The site on L-rhamnose mutarotase posed a problem of mixed chemistry. Nonpolar patches on its helices and strands lay beside charged side chains and a glycine-containing loop with exposed backbone. An antibody Fv had to cover the greasy surfaces while leaving polar groups either hydrated or properly paired.

Target sequence: MSTEKVAFRMFLIPGCAAEYQRRHAAIWPELSALLRAAGVSDYSIYLDQEHHVLFATLRRSRAHGMDALPAHPVMRRWWAHMADIMRYGTDGTPIVEPLPCMFHMD

Starting Fv: VH: EVQLVQSGAEVKKPGASVKVSCKASGYDFTFYPIHWVRQAPGQGLEWIGGILLMIDKTKYRRKFQGRVTMTADTSTSTVYMELSSLRSEDTAVYYCTRLKLKDGRSYFDYWGQGTLVTVSS VL: DVQVTQSPSSLSASVGDRVTITCRSSQSLLYSFGYNRLSWYLHKPGKAPQLLIYGASTRASGVPDRFSGSGSGTDFTLTISSLQPEDFATYYCLQDGDDSITFGQGTKVEIK

The predicted pose of the binder on its target:
């Protein structure tokens, strides 16, 4: 079925790259399952080490459930787990900045 | 039925501190942040800061940084806001309010009744 | 810090009038996944603020359909299509951004 490609950036606390990678290598199986159930696939996160910016890309189904994730208990526990090494907003979720697609080639 | 019930009015002298409580009921206390907003006489609404209970963090408006402390007691489902080094311009009604997250959007859905803090010599 | 500025600061109107209040942000409020972090509140003396609109355009539960919100990015509008006696109050826009929450300065809607 149709999926759309989405890009966004997030913000790592300086000095925390190795720890960020380590925690994702041990990603909770229930978080992985939650993301897949929300229609997320092909999720990659890249780091700009100089500016401490995380660039993420993913595909999501047209009927994706990503908007419900901020209220999901598993998602909120993961964010609490990550809160010491990432910037977070006034709602307790990670700061996320959408990025427009400037070019795509199949 | 979600409720936020605040402690009673306070009268303080300049230089003192005030600690206002906000007891939450009717929902999972740590799931949503609690924020504090004040209104001085003749002025608009002003955000002070919030306690992000799920991640155990706080955020304060820069102008209050160093003078405000927000804490929580999960056993009583109560948030506290303490404002120190009080000045006359801190005279205001102080509200606690819950930040709801729904469908990728956030908003203040429930408010405490307000606590009048008067700072006078 | 993100600034939000309302216009007008006050207005006088009669029951039945159409009222329009604007809110301008110093930065885009079009955040995660395409929704705007802008809401509108009504405030009457002696009462706590009351939510009207969130996500720039979504009416809160129980809010009459004469209230509508529009706009995206930096420019937002609250419209009251036919003012009722209970609508005389001060209205605030609010941005709930990354590092801070900011209210507009308020728009007092008074009976003419």

All structures and binding effects described here were computed, and none was measured. Binder residues carry the label HC (heavy chain) or LC (light chain), and unlabelled residues belong to the target. Numbering is sequential along each chain, not by an antibody scheme. Each trial mutated the incumbent, the best design so far, and was compared with it.

## Trial 1: A larger ring

LC Y31W enlarged a CDR-L1 tyrosine that only grazed P98. Predicted binding was essentially unchanged, and the starting design remained the incumbent. The tryptophan lay against V96, E97 and P98, but covering more of this loop brought no evident benefit.

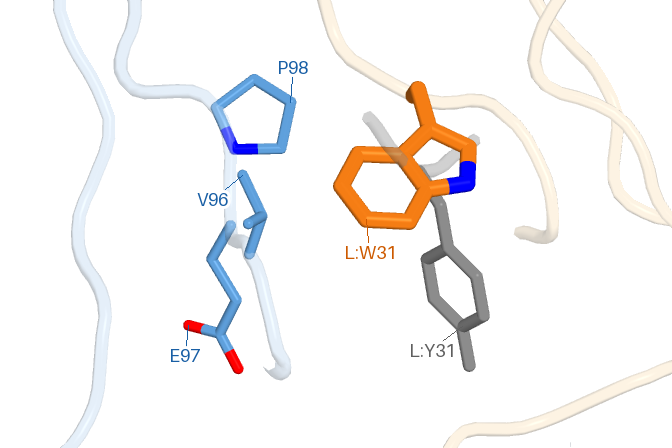
LC Y31W is shown with the old side chain in gray, the new one in orange, and target V96, E97 and P98 in blue. The close-ups each come from a single predicted structure, whose polar contacts are dashed; a bond that most other predictions lack is treated as absent in the text.

## Trial 2: An acid in CDR-H2

HC L52E replaced a leucine resting on Y88, T90 and G92. The mutation was predicted to diminish binding greatly and was discarded. No reliable pose emerged, so the reason is conjecture: a carboxylate would probably be costly to bury near backbone carbonyls and D91.

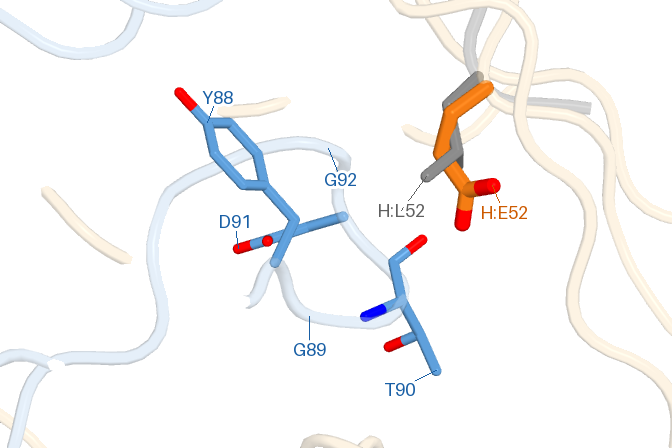
HC L52E is shown with the target loop from Y88 to G92.

## Trial 3: Aspartate and leucine

HC M54D + LC S32L changed a methionine lying against R76 and a serine hydrogen-bonded to the V96 backbone. The pair left predicted binding about level and was not kept. The aspartate formed a salt bridge with R76 and the leucine met F8 and V96, but HC F31 lost its hold on R76. Gains and losses may have cancelled.

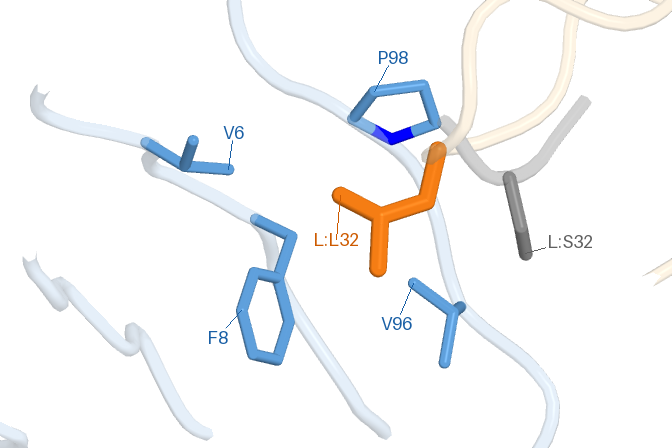
LC S32L is shown with target V6, F8, V96 and P98.

## Trial 4: Arginine in CDR-L1

LC F33R removed a ring that contacted V6, F8 and M66. It was predicted to boost binding slightly, and this design became the incumbent. The arginine formed a salt bridge with E4, although repulsion from nearby R60 may have limited the benefit.

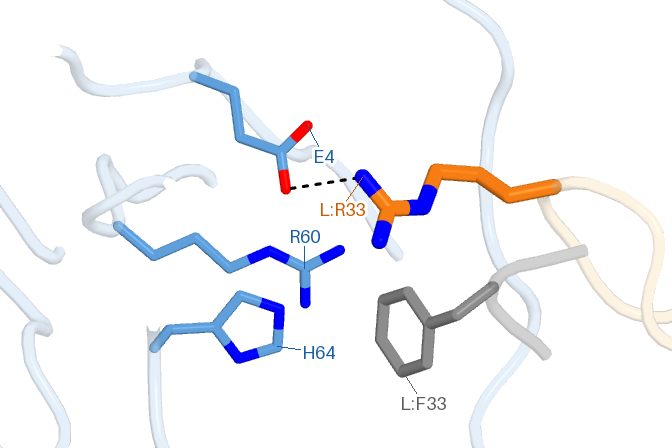
LC F33R is shown with target E4, R60 and H64, the old binder overlaid on the new pose.

## Trial 5: Two phenylalanines

HC M54F + LC R33F replaced the methionine touching R76 and G92 and reverted the arginine paired with E4. A plain boost in binding was predicted, making this the incumbent. HC F54 kept the methionine's partners and reached W79, while LC F33 settled on V6. The design now differed from the start only by HC M54F, which therefore explained its advantage over the start. The broad ring probably covered the nonpolar surface around W79 better.

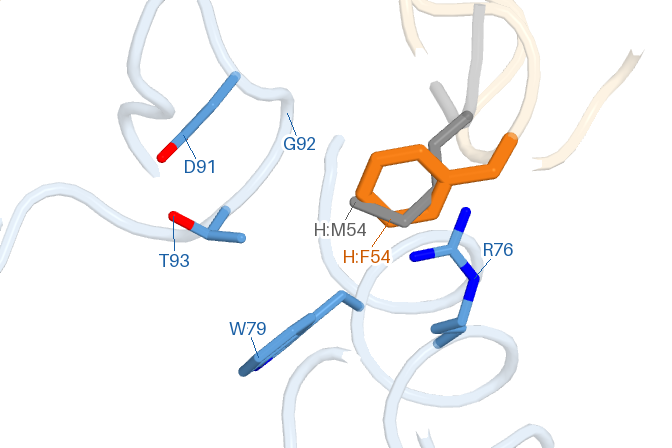
HC M54F is shown with target R76, W79 and D91 to T93.

## Trial 6: Leucine in CDR-H3

HC D103L replaced an aspartate that brushed D67. This mutation was predicted to boost binding and was carried forward. The leucine nestled against P70, W79 and T93. It likely both relieved repulsion between two acids and buried nonpolar surface that the aspartate had left unused.

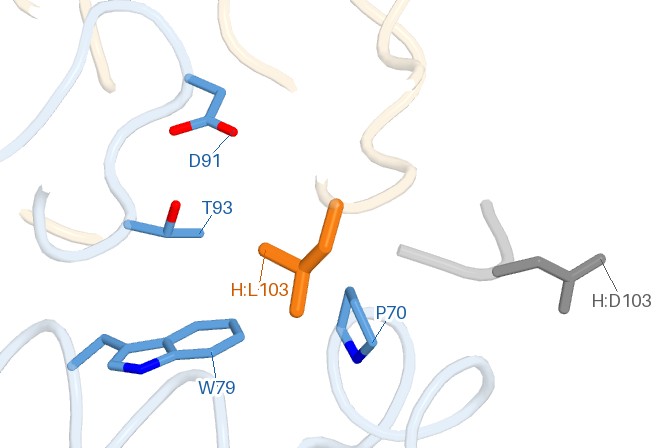
HC D103L is shown with target P70, W79, D91 and T93, the old binder overlaid on the new pose.

## Trial 7: Changes in four loops

In HC F31L + HC K57L + HC L101A + LC Y31R, the outgoing phenylalanine had touched A71 and R76, the lysine A83 and Y88, and the tyrosine V96. The leucine had spanned P70, R76, D91 and T93. Together the mutations were predicted to diminish binding sharply, so the incumbent stood.

HC L31 retained only its backbone hydrogen bond to R76, HC L57 had no lasting contact, and HC A101 and LC R31 scarcely reached the target. Lost packing was the likely cause, though no single mutation could be blamed.

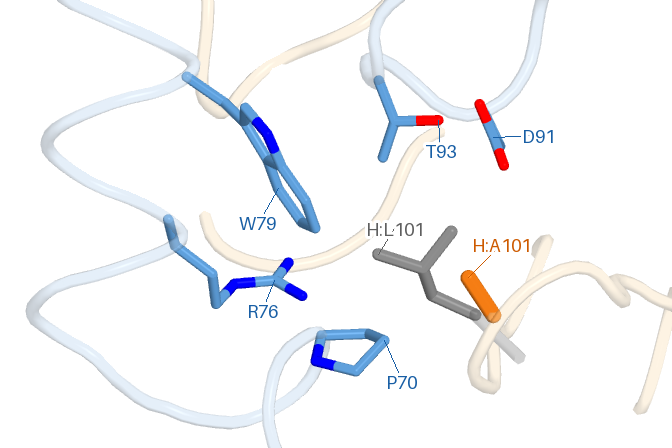
HC L101A is shown with target P70, R76, W79, D91 and T93.

## Trial 8: Resizing side chains

HC F31W + HC I55S + HC K57V + LC L30V altered the same phenylalanine and lysine, an isoleucine set among W79, A80, A83, Y88 and G92, and a leucine skimming P98. Predicted binding was greatly diminished, and the set was dropped.

The pose shifted. HC W31 met P73 and R76, HC S55 kept only A80, HC V57 had no stable partner, and LC V30 stayed peripheral. Removing the isoleucine's bulk between helix and loop plausibly contributed, but its effect was not isolated.

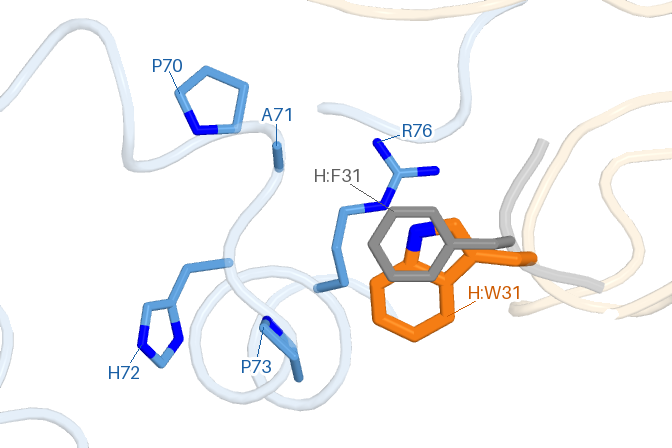
HC F31W is shown with target P70 to P73 and R76.

## Trial 9: Lysine to phenylalanine

HC K59F replaced a lysine that lay along Y88 and G89 and hydrogen-bonded to the Y88 backbone. The prediction showed little change in binding, and the lysine stayed. The ring covered Y88, G89 and T90, perhaps making up through packing for the lost hydrogen bond.

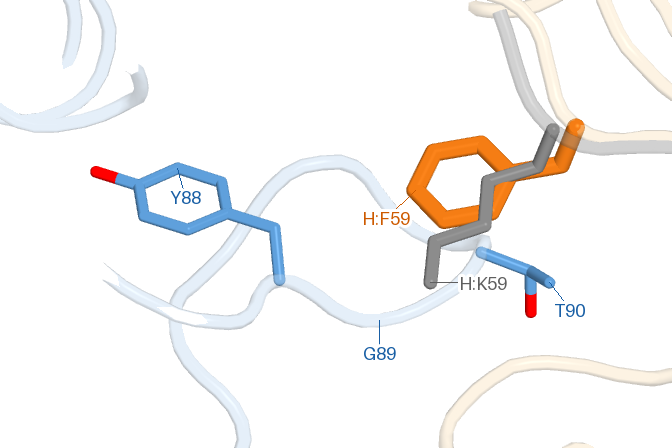
HC K59F is shown with target Y88, G89 and T90.

## Trial 10: An isomer and an amide

HC L103I + LC D98N changed the leucine on P70, W79 and T93, and an aspartate that touched I95, sat near E97 and shared a backbone hydrogen bond with T90. Binding was predicted to hold steady, so neither was adopted. The isoleucine kept only P70, while the asparagine preserved the T90 and I95 contacts and added G89. Relief of repulsion from E97 may have offset poorer packing.

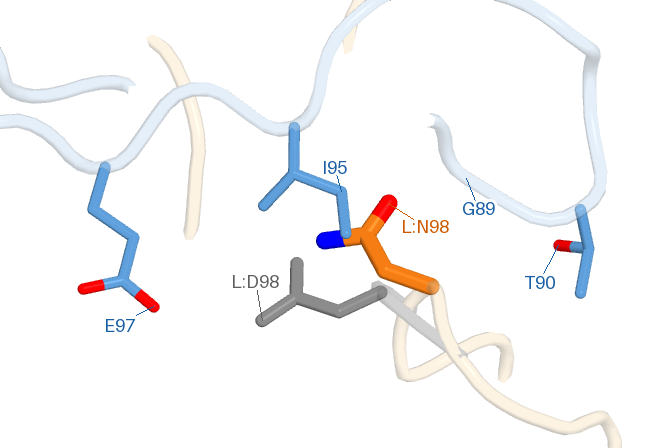
LC D98N is shown with target G89, T90, I95 and E97.

## Trial 11: Neighbours in CDR-H2

HC F54M + HC I55V exchanged the ring on R76, W79, D91 and G92, and the isoleucine on W79, A80, A83, Y88 and G92. The pair was predicted to diminish binding heavily and was rejected. Methionine touched only A80, and valine only A83 and Y88. Both were still hydrophobic, which suggested that size and shape mattered here too.

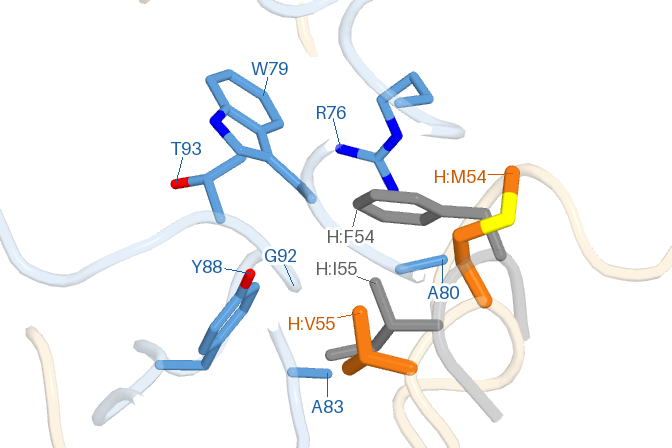
HC F54M + HC I55V is shown with target R76, W79, A80, A83, Y88 and G92.

## Trial 12: Arginine and methionine

HC L52R + LC F33M replaced the leucine against Y88 and G92 and the phenylalanine against V6 and R60. Predicted binding diminished severely, leaving the incumbent in place. The pose was too uncertain for contacts to be assigned. Given the glutamate result in trial 2, the arginine at HC 52 was the likelier cause.

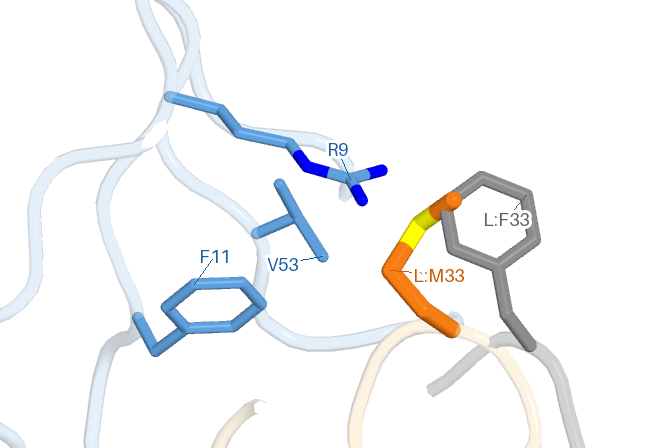
LC F33M is shown with target R9, F11 and V53, the old binder overlaid on the new pose.

## Trial 13: Glutamine in CDR-H2

HC L52Q put a neutral amide in place of that leucine on Y88 and G92. It was predicted to diminish binding by a wide margin and was not retained. The glutamine touched T90 and G92 and even hydrogen-bonded to the T90 backbone, but it left Y88, and HC F54 lost W79. Since acid, base and amide had all fared badly, this position appeared to need a nonpolar side chain of leucine's shape.

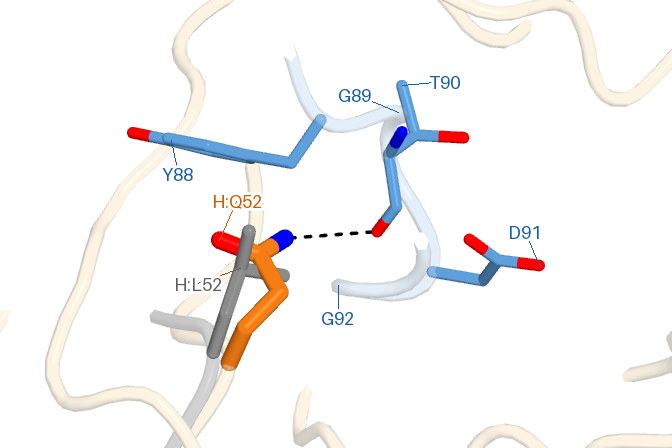
HC L52Q is shown with the target loop from Y88 to G92.

## Trial 14: Reversing a charge

LC D98K replaced the aspartate beside I95 and E97, whose backbone bonded to T90. No appreciable change in binding was predicted, and the incumbent remained. The lysine kept the backbone bond and formed a salt bridge with E97. Surface ion pairs often barely repay the cost of shedding water, as may have happened here.

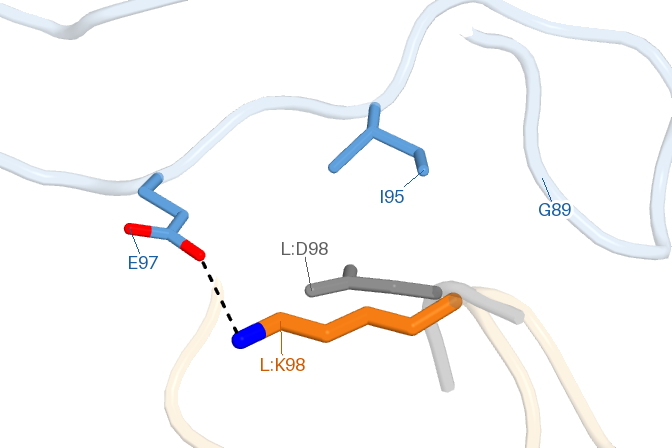
LC D98K is shown with target G89, I95 and E97.

## Trial 15: CDR-H3 and the light chain

HC L101I + HC K102G + LC S32A + LC D98N changed the leucine on P70, R76, D91 and T93, a lysine and a serine without stable contacts, and the aspartate near E97. The combination was predicted to boost binding, and all four mutations entered the incumbent.

HC I101 held P70, R76 and D91, HC G102 brushed P70 and D91, and LC A32 met F8 and P98. LC N98 kept T90 and I95 without placing a like charge by E97. Elsewhere, HC L103 reached M66 and HC S106 hydrogen-bonded to D91. Several small benefits may have added up, but none was isolated.

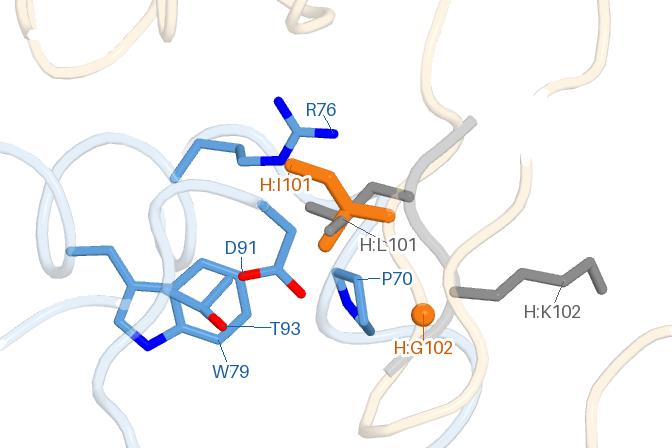
HC L101I + HC K102G is shown with target P70, R76, W79, D91 and T93.

## Trial 16: Moving the aromatics

HC F54Q + HC I55F + LC L30M + LC D99Y replaced the ring on R76, W79 and G92, the isoleucine on A80, A83, Y88 and G92, a leucine grazing P98, and an aspartate salt-bridged to R87. These mutations were predicted to diminish binding greatly and were set aside.

HC Q54 hydrogen-bonded to R76, HC F55 added W79 to the isoleucine's partners, LC M30 lost touch, and LC Y99 met I95 and E97. However, the R87 salt bridge vanished, and HC L52, HC K57 and HC K59 all lost their packing against Y88. Those losses probably outweighed the new contacts.

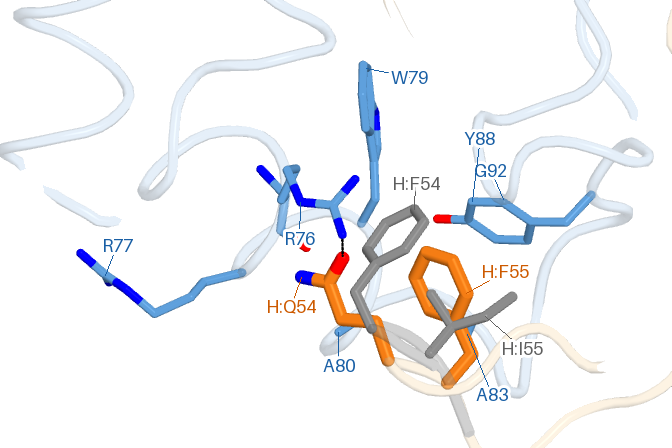
HC F54Q + HC I55F is shown with target R76, W79, A80, A83, Y88 and G92.

## Trial 17: Lysine to leucine

HC K57L changed a lysine leaning on Y88. Predicted binding hardly moved, and the mutation was not kept. The leucine made only glancing contact with Y88, so the lysine's packing seemed dispensable. Although the background differed, this suggested that the loss in trial 7 owed more to the other mutations.

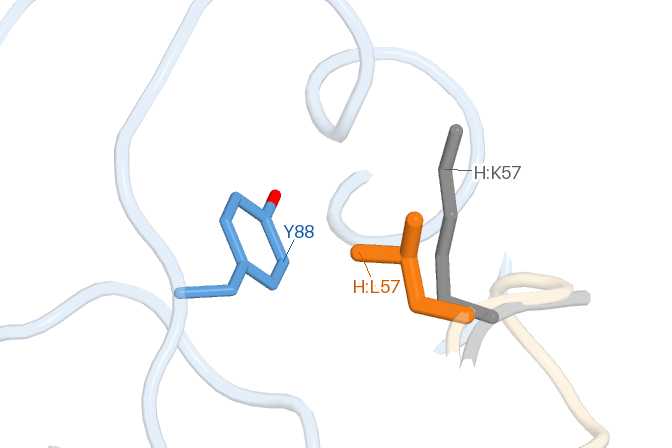
HC K57L is shown with target Y88.

## Trial 18: Changes on both chains

HC L99N + HC I101V + LC F33M + LC S100Y replaced a leucine on D91, the isoleucine on P70, R76 and D91, the ring on V6, F8, R60 and M66, and a serine skimming T90. The set was predicted to be roughly neutral for binding, and the incumbent held.

HC N99 still touched D91, HC V101 kept R76 and D91, LC M33 kept V6 and R60, and LC Y100 stayed marginal. The contacts did not clearly explain why the reduced packing cost so little.

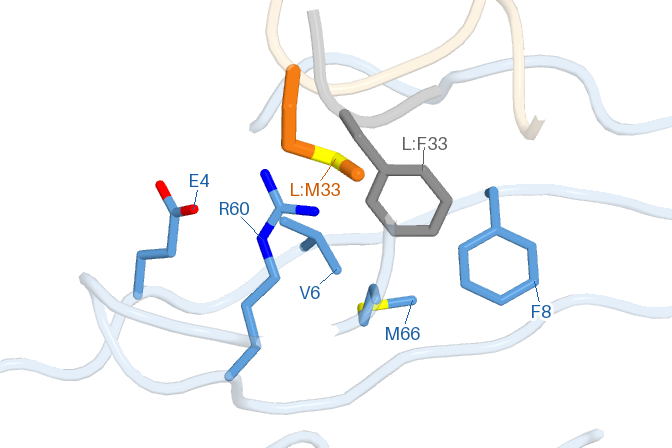
LC F33M is shown with target E4, V6, F8, R60 and M66.

## What the predictions favored

The best design was that of trial 15, carrying HC M54F + HC L101I + HC K102G + HC D103L + LC S32A + LC D98N. Together these mutations were predicted to boost binding greatly over the start, with a confidently modelled interface.

Final Fv: VH: EVQLVQSGAEVKKPGASVKVSCKASGYDFTFYPIHWVRQAPGQGLEWIGGILLFIDKTKYRRKFQGRVTMTADTSTSTVYMELSSLRSEDTAVYYCTRLKIGLGRSYFDYWGQGTLVTVSS VL: DVQVTQSPSSLSASVGDRVTITCRSSQSLLYAFGYNRLSWYLHKPGKAPQLLIYGASTRASGVPDRFSGSGSGTDFTLTISSLQPEDFATYYCLQDGNDSITFGQGTKVEIK

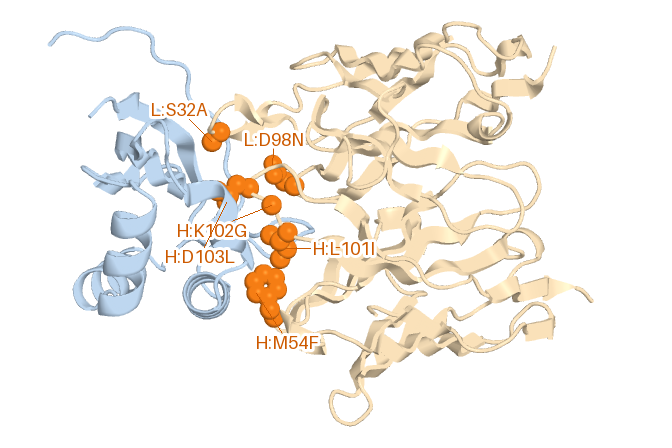
The whole final complex is shown with the target in pale blue, the binder in pale orange, and side chains that differ from the start as orange spheres.

The predictions favored well-fitted nonpolar side chains where the target's helical surface met its Y88 to G92 loop. The clearest evidence supported leucine at HC 52 against Y88, phenylalanine at HC 54 against R76 and W79, and leucine at HC 103 against P70 and W79. Combined mutations also pointed, less certainly, to isoleucine at HC 55 and a branched aliphatic residue at HC 101.

Polar partners surrounded this core in the final model. HC H35 and the backbone of LC G97 and LC N98 hydrogen-bonded to T90, and HC S106 to D91, while LC D99 paired with R87 and HC R105 with D67. LC 33, LC 98, HC 57 and HC 59 tolerated quite different side chains.

The predictions argued against charged or polar residues at HC 52, against an acid at HC 103 near D67, and against shrinking or rearranging the pair at HC 54 and HC 55. New salt bridges brought at most a slight predicted gain, and new hydrogen bonds did not rescue designs that disturbed the nonpolar core.